The starting design was a nanobody set against a helix-turn-helix (HTH) cro/C1-type domain-containing protein from Eubacteriales. Effects on binding, like the structures themselves, were computed by a predictive model and not measured. Residues are numbered sequentially along each chain, without an antibody numbering scheme.

Target: MLFKALRVRMVEKEILQAEVARRAGMAESTLSSRMQGRQPFTAWQIESIADVLQIPPEEWHHYFFDRAPGNKKAG

Starting nanobody: QVQLQESGGGLVQPGGSLRLSCSASGSISGSFFIGWYRQALGKQRELVANIYSGGSTYYIDSVKGRFTISRDNAKNMVYLQMNSLKPEDTAVYFCNAYIESAGGDGDLENYWGQGTQVTVSS

The predicted pose of the binder on its target:
């Protein structure tokens, strides 16, 4: 499952993916495409999602870059 | 298209130091995330250290105080200074970067180097 930590964070914060997308300023289909690895995140998308989910910069690596770079698992 | 190439690995005794370099064939000034990962034999690849576009750095607990990540945008170089090396630091080390695409859509493109072996053994 791509972006497992991010999905768990949404559950912990009790915010549905559609609401995360809305608050981060993107369509839910846009967020879904990135979460499924069909398209890479942009920097502003990462920053916006992290703001909604209250993820500080020192933790971004865990949610966006560790084990889930785009379309494949980290090695 | 950016190509990354690591260098500076080798065999060192415990307590020793190595400086890894990652040379990029193109500009890294548009990078959002640059990281060093390592993979020990039979284990999954793990993040060791990273630096963000704003300059903030991050390290996993096992290397804090011993490893330092840095970058030189003018030279398209990324470094990992490794001090006080331990046998558990033995691994292949990989340079990784997420760089904004040149097409202007802002998508972060992911690049990996081929790896450099670090062996810490008495």
């Amino acid at each position: 499952m791509l972006f497992k930590a991010l999905r768990v964070r949404m559950v912990e914060k009790e915010i549905l993916q559609a609401e995360v997308a809305r608050r981060a300023g993107m369509a839910e289909s846009t967020l879904s495409s990135r979460m499924q690895g069909r398209q890479p995140f942009t920097a502003w998308q990462i920053e916006s999602i992290a703001d909604v989910l209250q993820i500080p910069p020192e933790e971004w690596h865990h949610y966006f870059f560790d084990r889930a770079p785009g379309n494949k698992k980290a090695g | 298209q950016v190509q990354l190439q690591e260098s500076g690995g080798g065999l060192v005794q415990p307590g020793g130091s190595l400086r890894l370099s990652c040379s990029a064939s193109g500009s890294i000034s548009g990078s959002f995330f640059i990281g060093w990962y390592r993979q020990a034999l039979g284990k999954q690849r793990e993040l060791v250290a990273n630096i963000y576009s704003g300059g903030s750095t991050y390290y996993i607990d096992s290397v804090k105080g011993r490893f330092t990540i840095s970058r030189d945008n003018a030279k398209n170089m990324v470094y990992l200074q490794m001090n006080s090396l331990k046998p558990e630091d033995t691994a292949v080390y990989f340079c990784n970067a997420y760089i904004e695409s040149a097409g202007g859509d802002g998508d972060l493109e992911n690049y990996w180097g081929q790896g450099t072996q670090v062996t810490v053994s008495s």

From CDR1, the binder's Phe32 lay against target Ala43, Ile46, Glu47, Trp60 and Phe65. Binder Phe33, Tyr52 and Tyr98 also gathered around target Phe65, while Leu47 and Tyr58 rested on target His61. In CDR3, Asp107 formed a salt bridge with target Arg34, and Leu108 covered target Thr42 and Ala43. Each mutant was compared with the reference, the best design up to that point.

The first mutant, Glu100Ile + Asp105Ser in CDR3, was predicted to bind more tightly and became the reference. Glu100 had only grazed target Ala43, whereas isoleucine packed against both Ala43 and Trp44, a largely nonpolar patch that plausibly suits it better. Position 105 stayed peripheral. The pose shifted, costing Asp107 its salt bridge but letting the backbones of binder Gly104 and Gly106 hydrogen-bond to target Trp44 and Ala43, respectively.

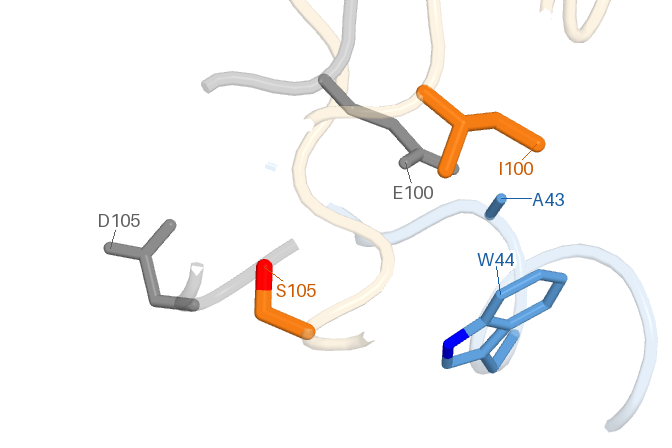
Glu100Ile + Asp105Ser beside target Ala43 and Trp44, with old side chains gray, new ones orange and target residues blue. Here and below, any dashes link polar atoms that lie close in one sampled model; the text follows the consensus of the predictions, so the two can differ.

With Phe33Leu + Ser105Ile, computed binding went down. Leucine still met target Phe65, though without an aromatic face, and isoleucine reached target Thr42 and Trp44 no better than serine had. Binder Gly104 lost its hydrogen bond and Tyr58 left target Glu58, either of which may have mattered.

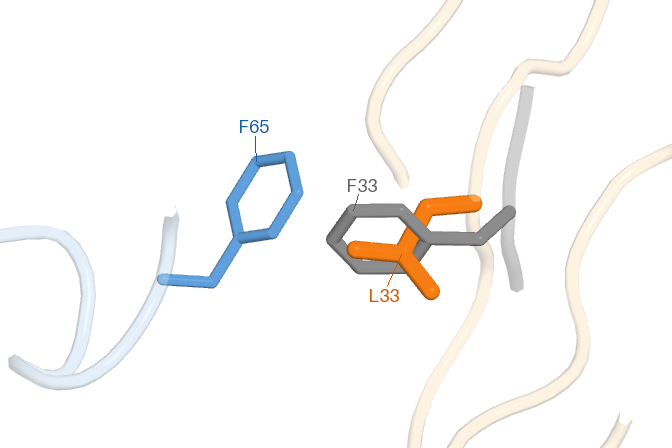
Phe33Leu beside target Phe65.

Ser56Asp + Ser105Ile was far less likely to bind, by the model, which could not place it reliably. Ser56, in CDR2, had skimmed target Pro57. Since the previous mutant had kept a pose with Ile105, suspicion fell on the aspartate, perhaps repelled by the neighbouring target Glu58.

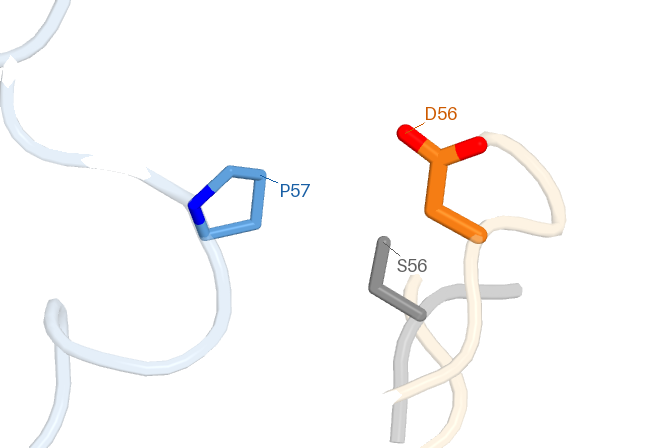
Ser56Asp near target Pro57.

Predicted affinity fell with Tyr98Gln + Asp107Glu, both in CDR3. Tyrosine had spanned target Phe65 and Pro69, but glutamine kept only Phe65, and position 107 remained marginal. New contacts elsewhere, including a hydrogen bond from binder Tyr37, apparently did not make up for the lost ring.

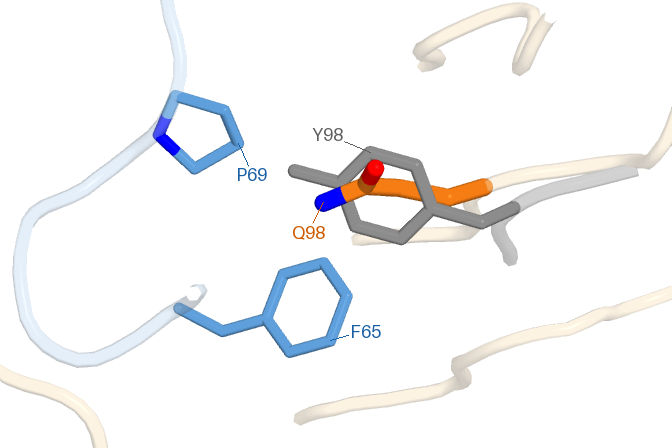
Tyr98Gln with target Phe65 and Pro69.

Ser31Ile + Ile99Leu made the modelled interface deteriorate. Neither position, in CDR1 and CDR3, touched the target consistently before or after. Yet the pose moved and binder Ile100 came away from target Ala43 and Trp44, suggesting that residues outside the interface help position those within it.

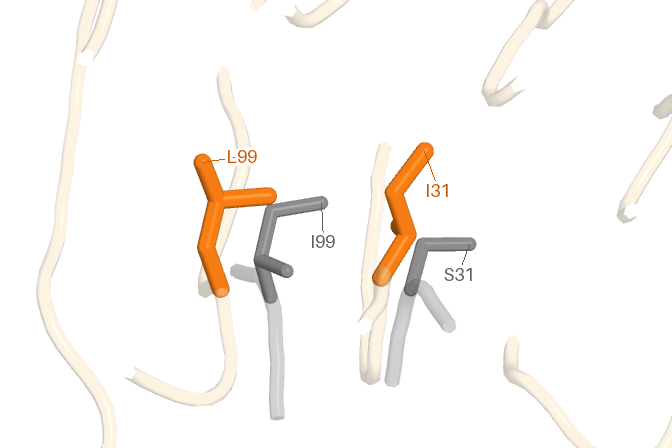
Ser31Ile + Ile99Leu, with no target residue close enough to be drawn.

For Tyr58Lys + Ile100Ala, computed binding dropped sharply, and no dependable pose emerged. Tyr58 of CDR2 had lain on target Glu58 and His61, and Ile100 on target Ala43 and Trp44. Removing both a ring and a branched hydrophobe probably weakened separate footholds at once, whatever lysine's charge might have offered.

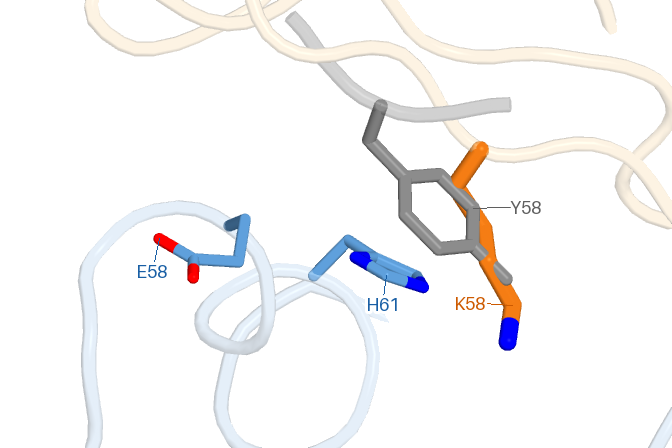
Tyr58Lys beside target Glu58 and His61.

Ile100Leu + Ser105Ala was predicted to bind more weakly. Leucine merely brushed target Ala43 and no longer packed on Trp44. A backbone hydrogen bond to that tryptophan appeared at binder Ala105 as the one at Gly104 vanished. Leucine and isoleucine differ only in branching, so shape seemed to matter at position 100.

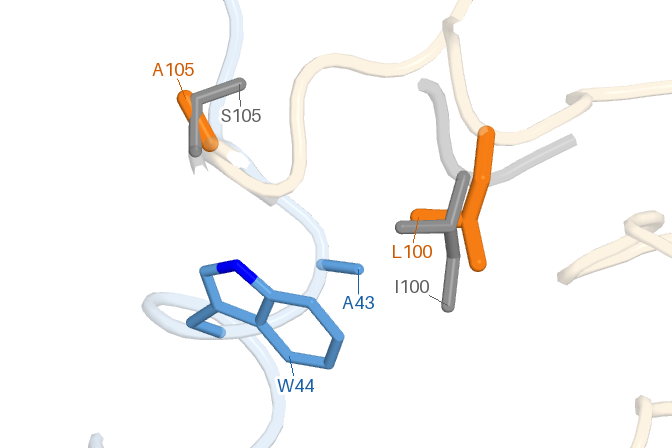
Ile100Leu + Ser105Ala next to target Ala43 and Trp44.

The edits Phe33Trp + Ser105Trp lowered predicted affinity. The larger ring at 33 reached target His61 as well as Phe65, but Trp105 remained at the fringe, and binder Gly104 again lost its hydrogen bond. Bulk at 105 may have disturbed the loop without burying any useful surface.

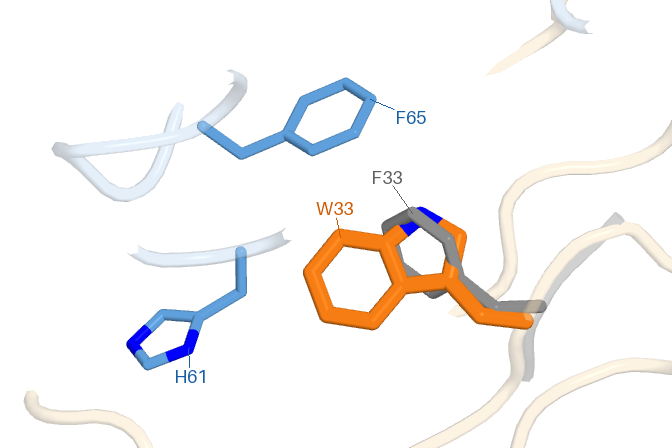
Phe33Trp with target His61 and Phe65.

Gly106Glu + Leu108Asp left the nanobody much less likely to bind, by the model, and without a credible pose. In the reference, Gly106 had bonded to the backbone of target Ala43, and Leu108 had packed on target Ala43 and Phe65. Burying carboxylates against such a surface would presumably cost them their hydration with little in return.

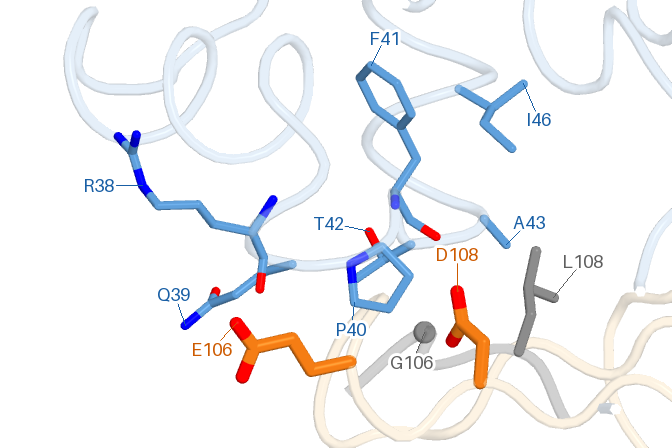
Gly106Glu + Leu108Asp laid onto the earlier design's pose, alongside target residues including Phe41, Thr42, Ala43 and Ile46.

The modelled interface deteriorated with Phe33Tyr + Tyr98Trp. Tyr33 stayed on target Phe65, as did Trp98, which exchanged target Pro69 for Pro40. Binder Ile100 and Gly104 both lost their hold on target Trp44, possibly because the larger ring at 98 displaced CDR3.

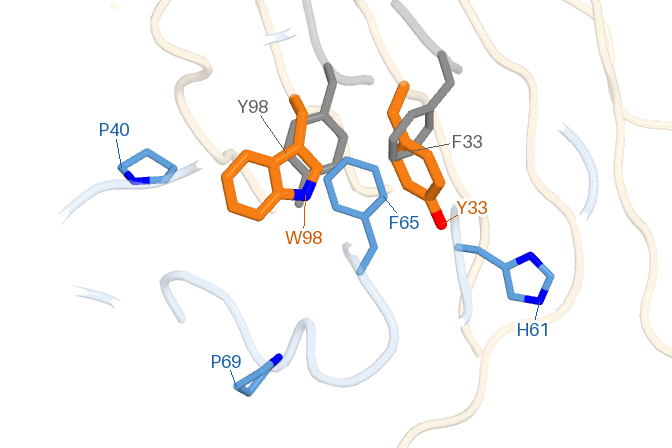
Phe33Tyr + Tyr98Trp among target Pro40, His61, Phe65 and Pro69.

Tyr52Val + Tyr58Phe, both in CDR2, raised predicted affinity, and this mutant became the reference. Valine kept target Trp60 but gave up Pro57, while phenylalanine preserved the packing on target Glu58 and His61. Binder Leu108 gained target Thr42. Neither hydroxyl seemed necessary, and a trimmer, less polar surface may have seated better.

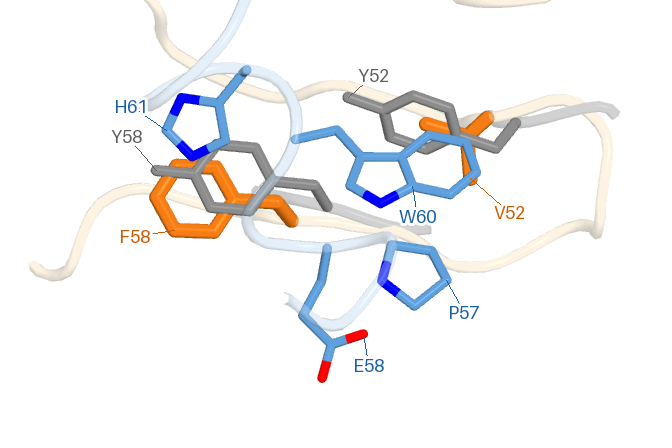
Tyr52Val + Tyr58Phe against target Pro57, Glu58, Trp60 and His61.

Val52Met + Ser105Asn left computed binding about the same, so the reference stood. Methionine packed on target Trp60 as valine had, and asparagine stayed peripheral, suggesting some latitude at both positions. Binder Gly104 lost its hydrogen bond here too, so that loss alone was unlikely to explain the earlier declines.

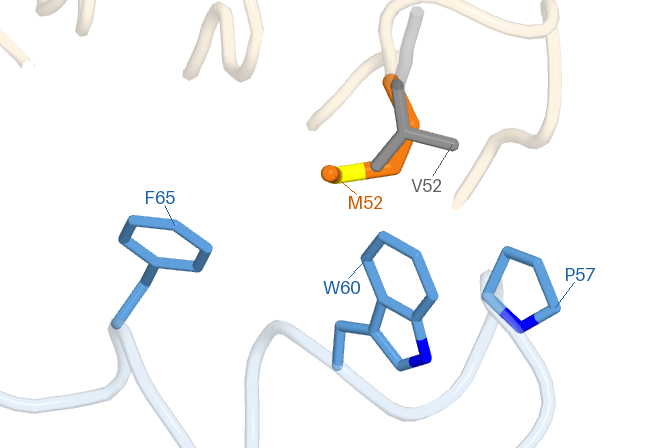
Val52Met near target Pro57, Trp60 and Phe65.

Phe58Tyr + Leu108Phe was predicted to bind far more weakly, and its placement became uncertain. Tyrosine at 58 had been compatible with earlier poses, which pointed toward the other edit. Leu108 had fitted against target Thr42 and Ala43, where a rigid ring may have lacked room.

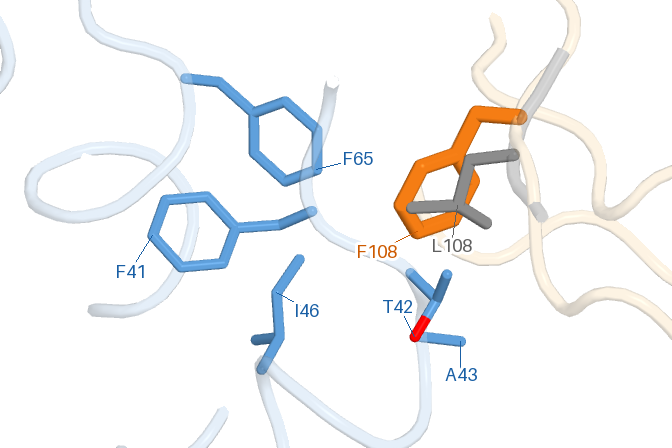
Leu108Phe beside target Phe41, Thr42, Ala43, Ile46 and Phe65.

With Phe33Tyr + Asn50Thr, the modelled interface improved greatly, and both edits were carried forward. Tyr33 covered target His61 and Phe65, just as phenylalanine had in the reference, and position 50, in CDR2, still only grazed His61. Binder Val52 gained target Pro57, and Ser56 gained target Glu58. CDR2 may have settled closer, but these modest changes hardly explained so large a gain, and neither edit could be credited alone.

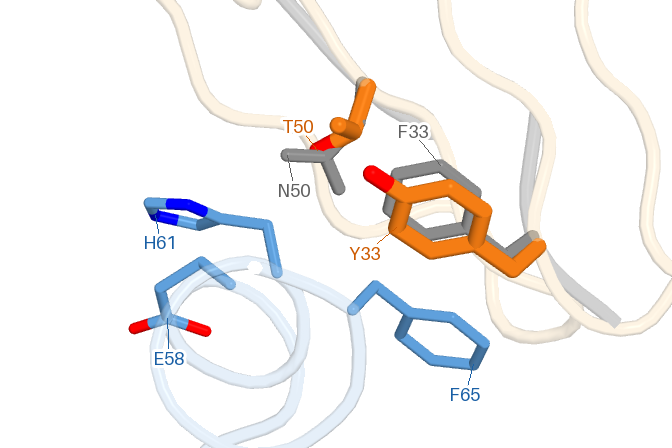
Phe33Tyr + Asn50Thr with target Glu58, His61 and Phe65.

Predicted affinity fell steeply for Tyr33Arg + Gly106Ser, which had no reliable pose. Arginine replaced the ring on target His61 and Phe65 with a positive charge, not far from target Arg67. Serine added a side chain where the binder's backbone met that of target Ala43. Either could have been disruptive.

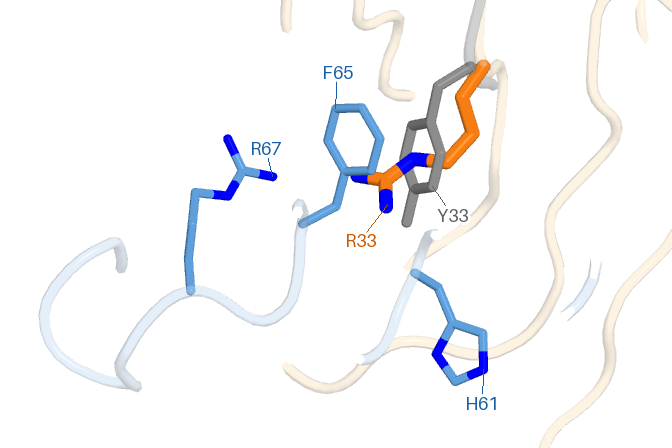
Tyr33Arg laid onto the earlier design's pose, near target His61, Phe65 and Arg67.

Phe32Asp + Phe58Tyr sent computed binding far down, again leaving no trustworthy pose. Phe32 had filled the mostly hydrophobic site formed by target Ala43, Ile46, Glu47, Trp60 and Phe65. Aspartate would leave it underfilled and bring like charge toward Glu47, a likelier cause than the hydroxyl restored at 58.

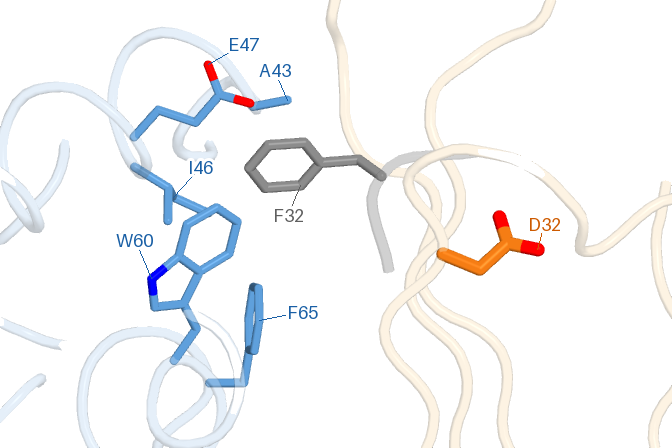
Phe32Asp amid target Ala43, Ile46, Glu47, Trp60 and Phe65.

By the model, Phe58Asn + Gly106Gln was far less likely to bind. Asparagine abandoned target His61 and only skimmed Glu58. Gln106 kept the backbone bond to target Ala43 and packed on Trp44, but binder Ile100 lost that tryptophan. The missing ring and competition for Trp44 may both have contributed.

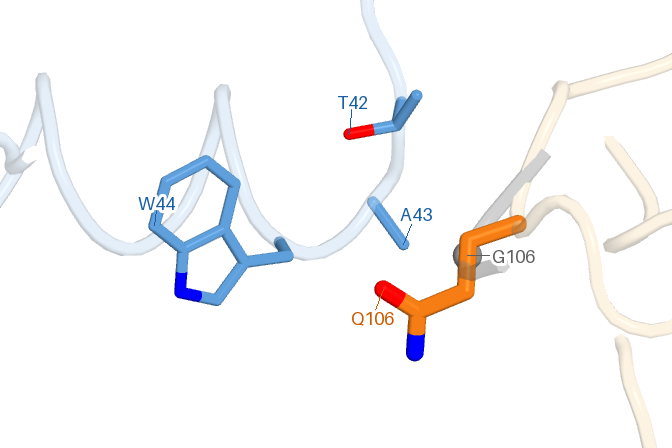
Gly106Gln beside target Thr42, Ala43 and Trp44.

Ser56Arg + Gly106Asp was predicted to bind more weakly. Arginine turned serine's packing on target Glu58 into a salt bridge, and Asp106 added packing and hydrogen bonds to the backbone of target Ala43 and Trp44. Once more, however, binder Ile100 lost Trp44. The new polar contacts perhaps repaid neither that loss nor the cost of shedding water.

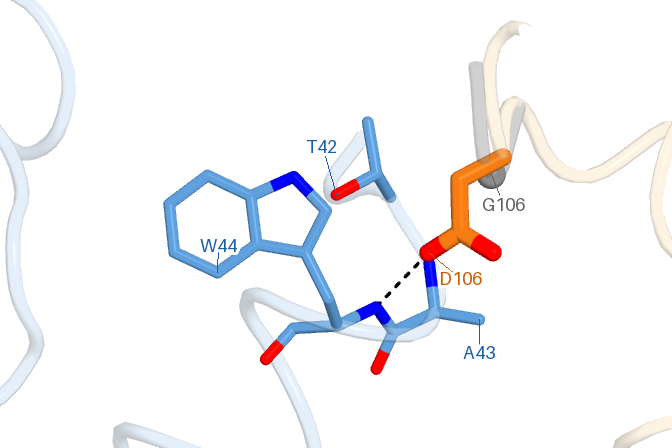
Gly106Asp next to target Thr42, Ala43 and Trp44.

The best design overall was therefore the reference carrying Phe33Tyr + Asn50Thr + Tyr52Val + Tyr58Phe + Glu100Ile + Asp105Ser. It was predicted to bind far more tightly than the start, with a confidently modelled interface.

Final nanobody: QVQLQESGGGLVQPGGSLRLSCSASGSISGSFYIGWYRQALGKQRELVATIVSGGSTFYIDSVKGRFTISRDNAKNMVYLQMNSLKPEDTAVYFCNAYIISAGGSGDLENYWGQGTQVTVSS

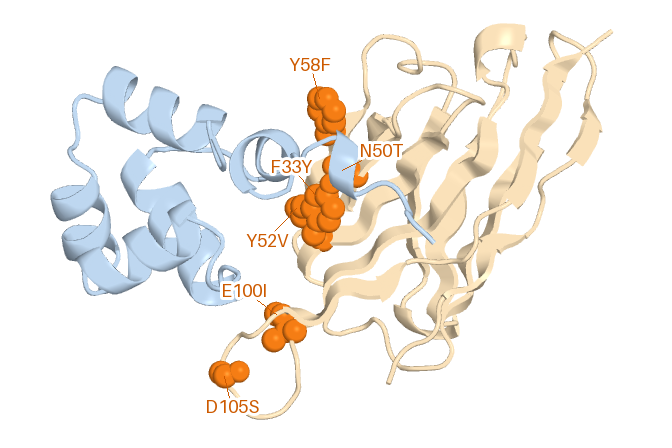
The whole final complex, with the target pale blue, the binder pale orange and side chains that differ from the start as orange spheres.

Because the edits came in pairs, preferences at single positions remain inferences. The predictions favored a mostly hydrophobic interface built around binder Phe32, seated between target Ala43, Ile46, Trp60 and Phe65. Around it they favored aromatic rings: Tyr33 on target His61 and Phe65, Phe58 on His61, and Tyr98 on Phe65. In CDR2, valine or methionine at 52 suited target Trp60, with the small, polar Thr50 and Ser56 nearby. In CDR3, they favored Ile100 on target Ala43 and Trp44, Leu108 on target Thr42 and Ala43, a small polar residue at 105, and glycine at 106, where every replacement belonged to a mutant with lower predicted affinity.

The predictions disfavored charge at binder positions 32, 33 and 108, loss of the ring at 58, extra bulk at 98, 105 or 108, and changes that drew Ile100 away from target Trp44. Added salt bridges and hydrogen bonds were no assurance of better computed binding when that packing was lost.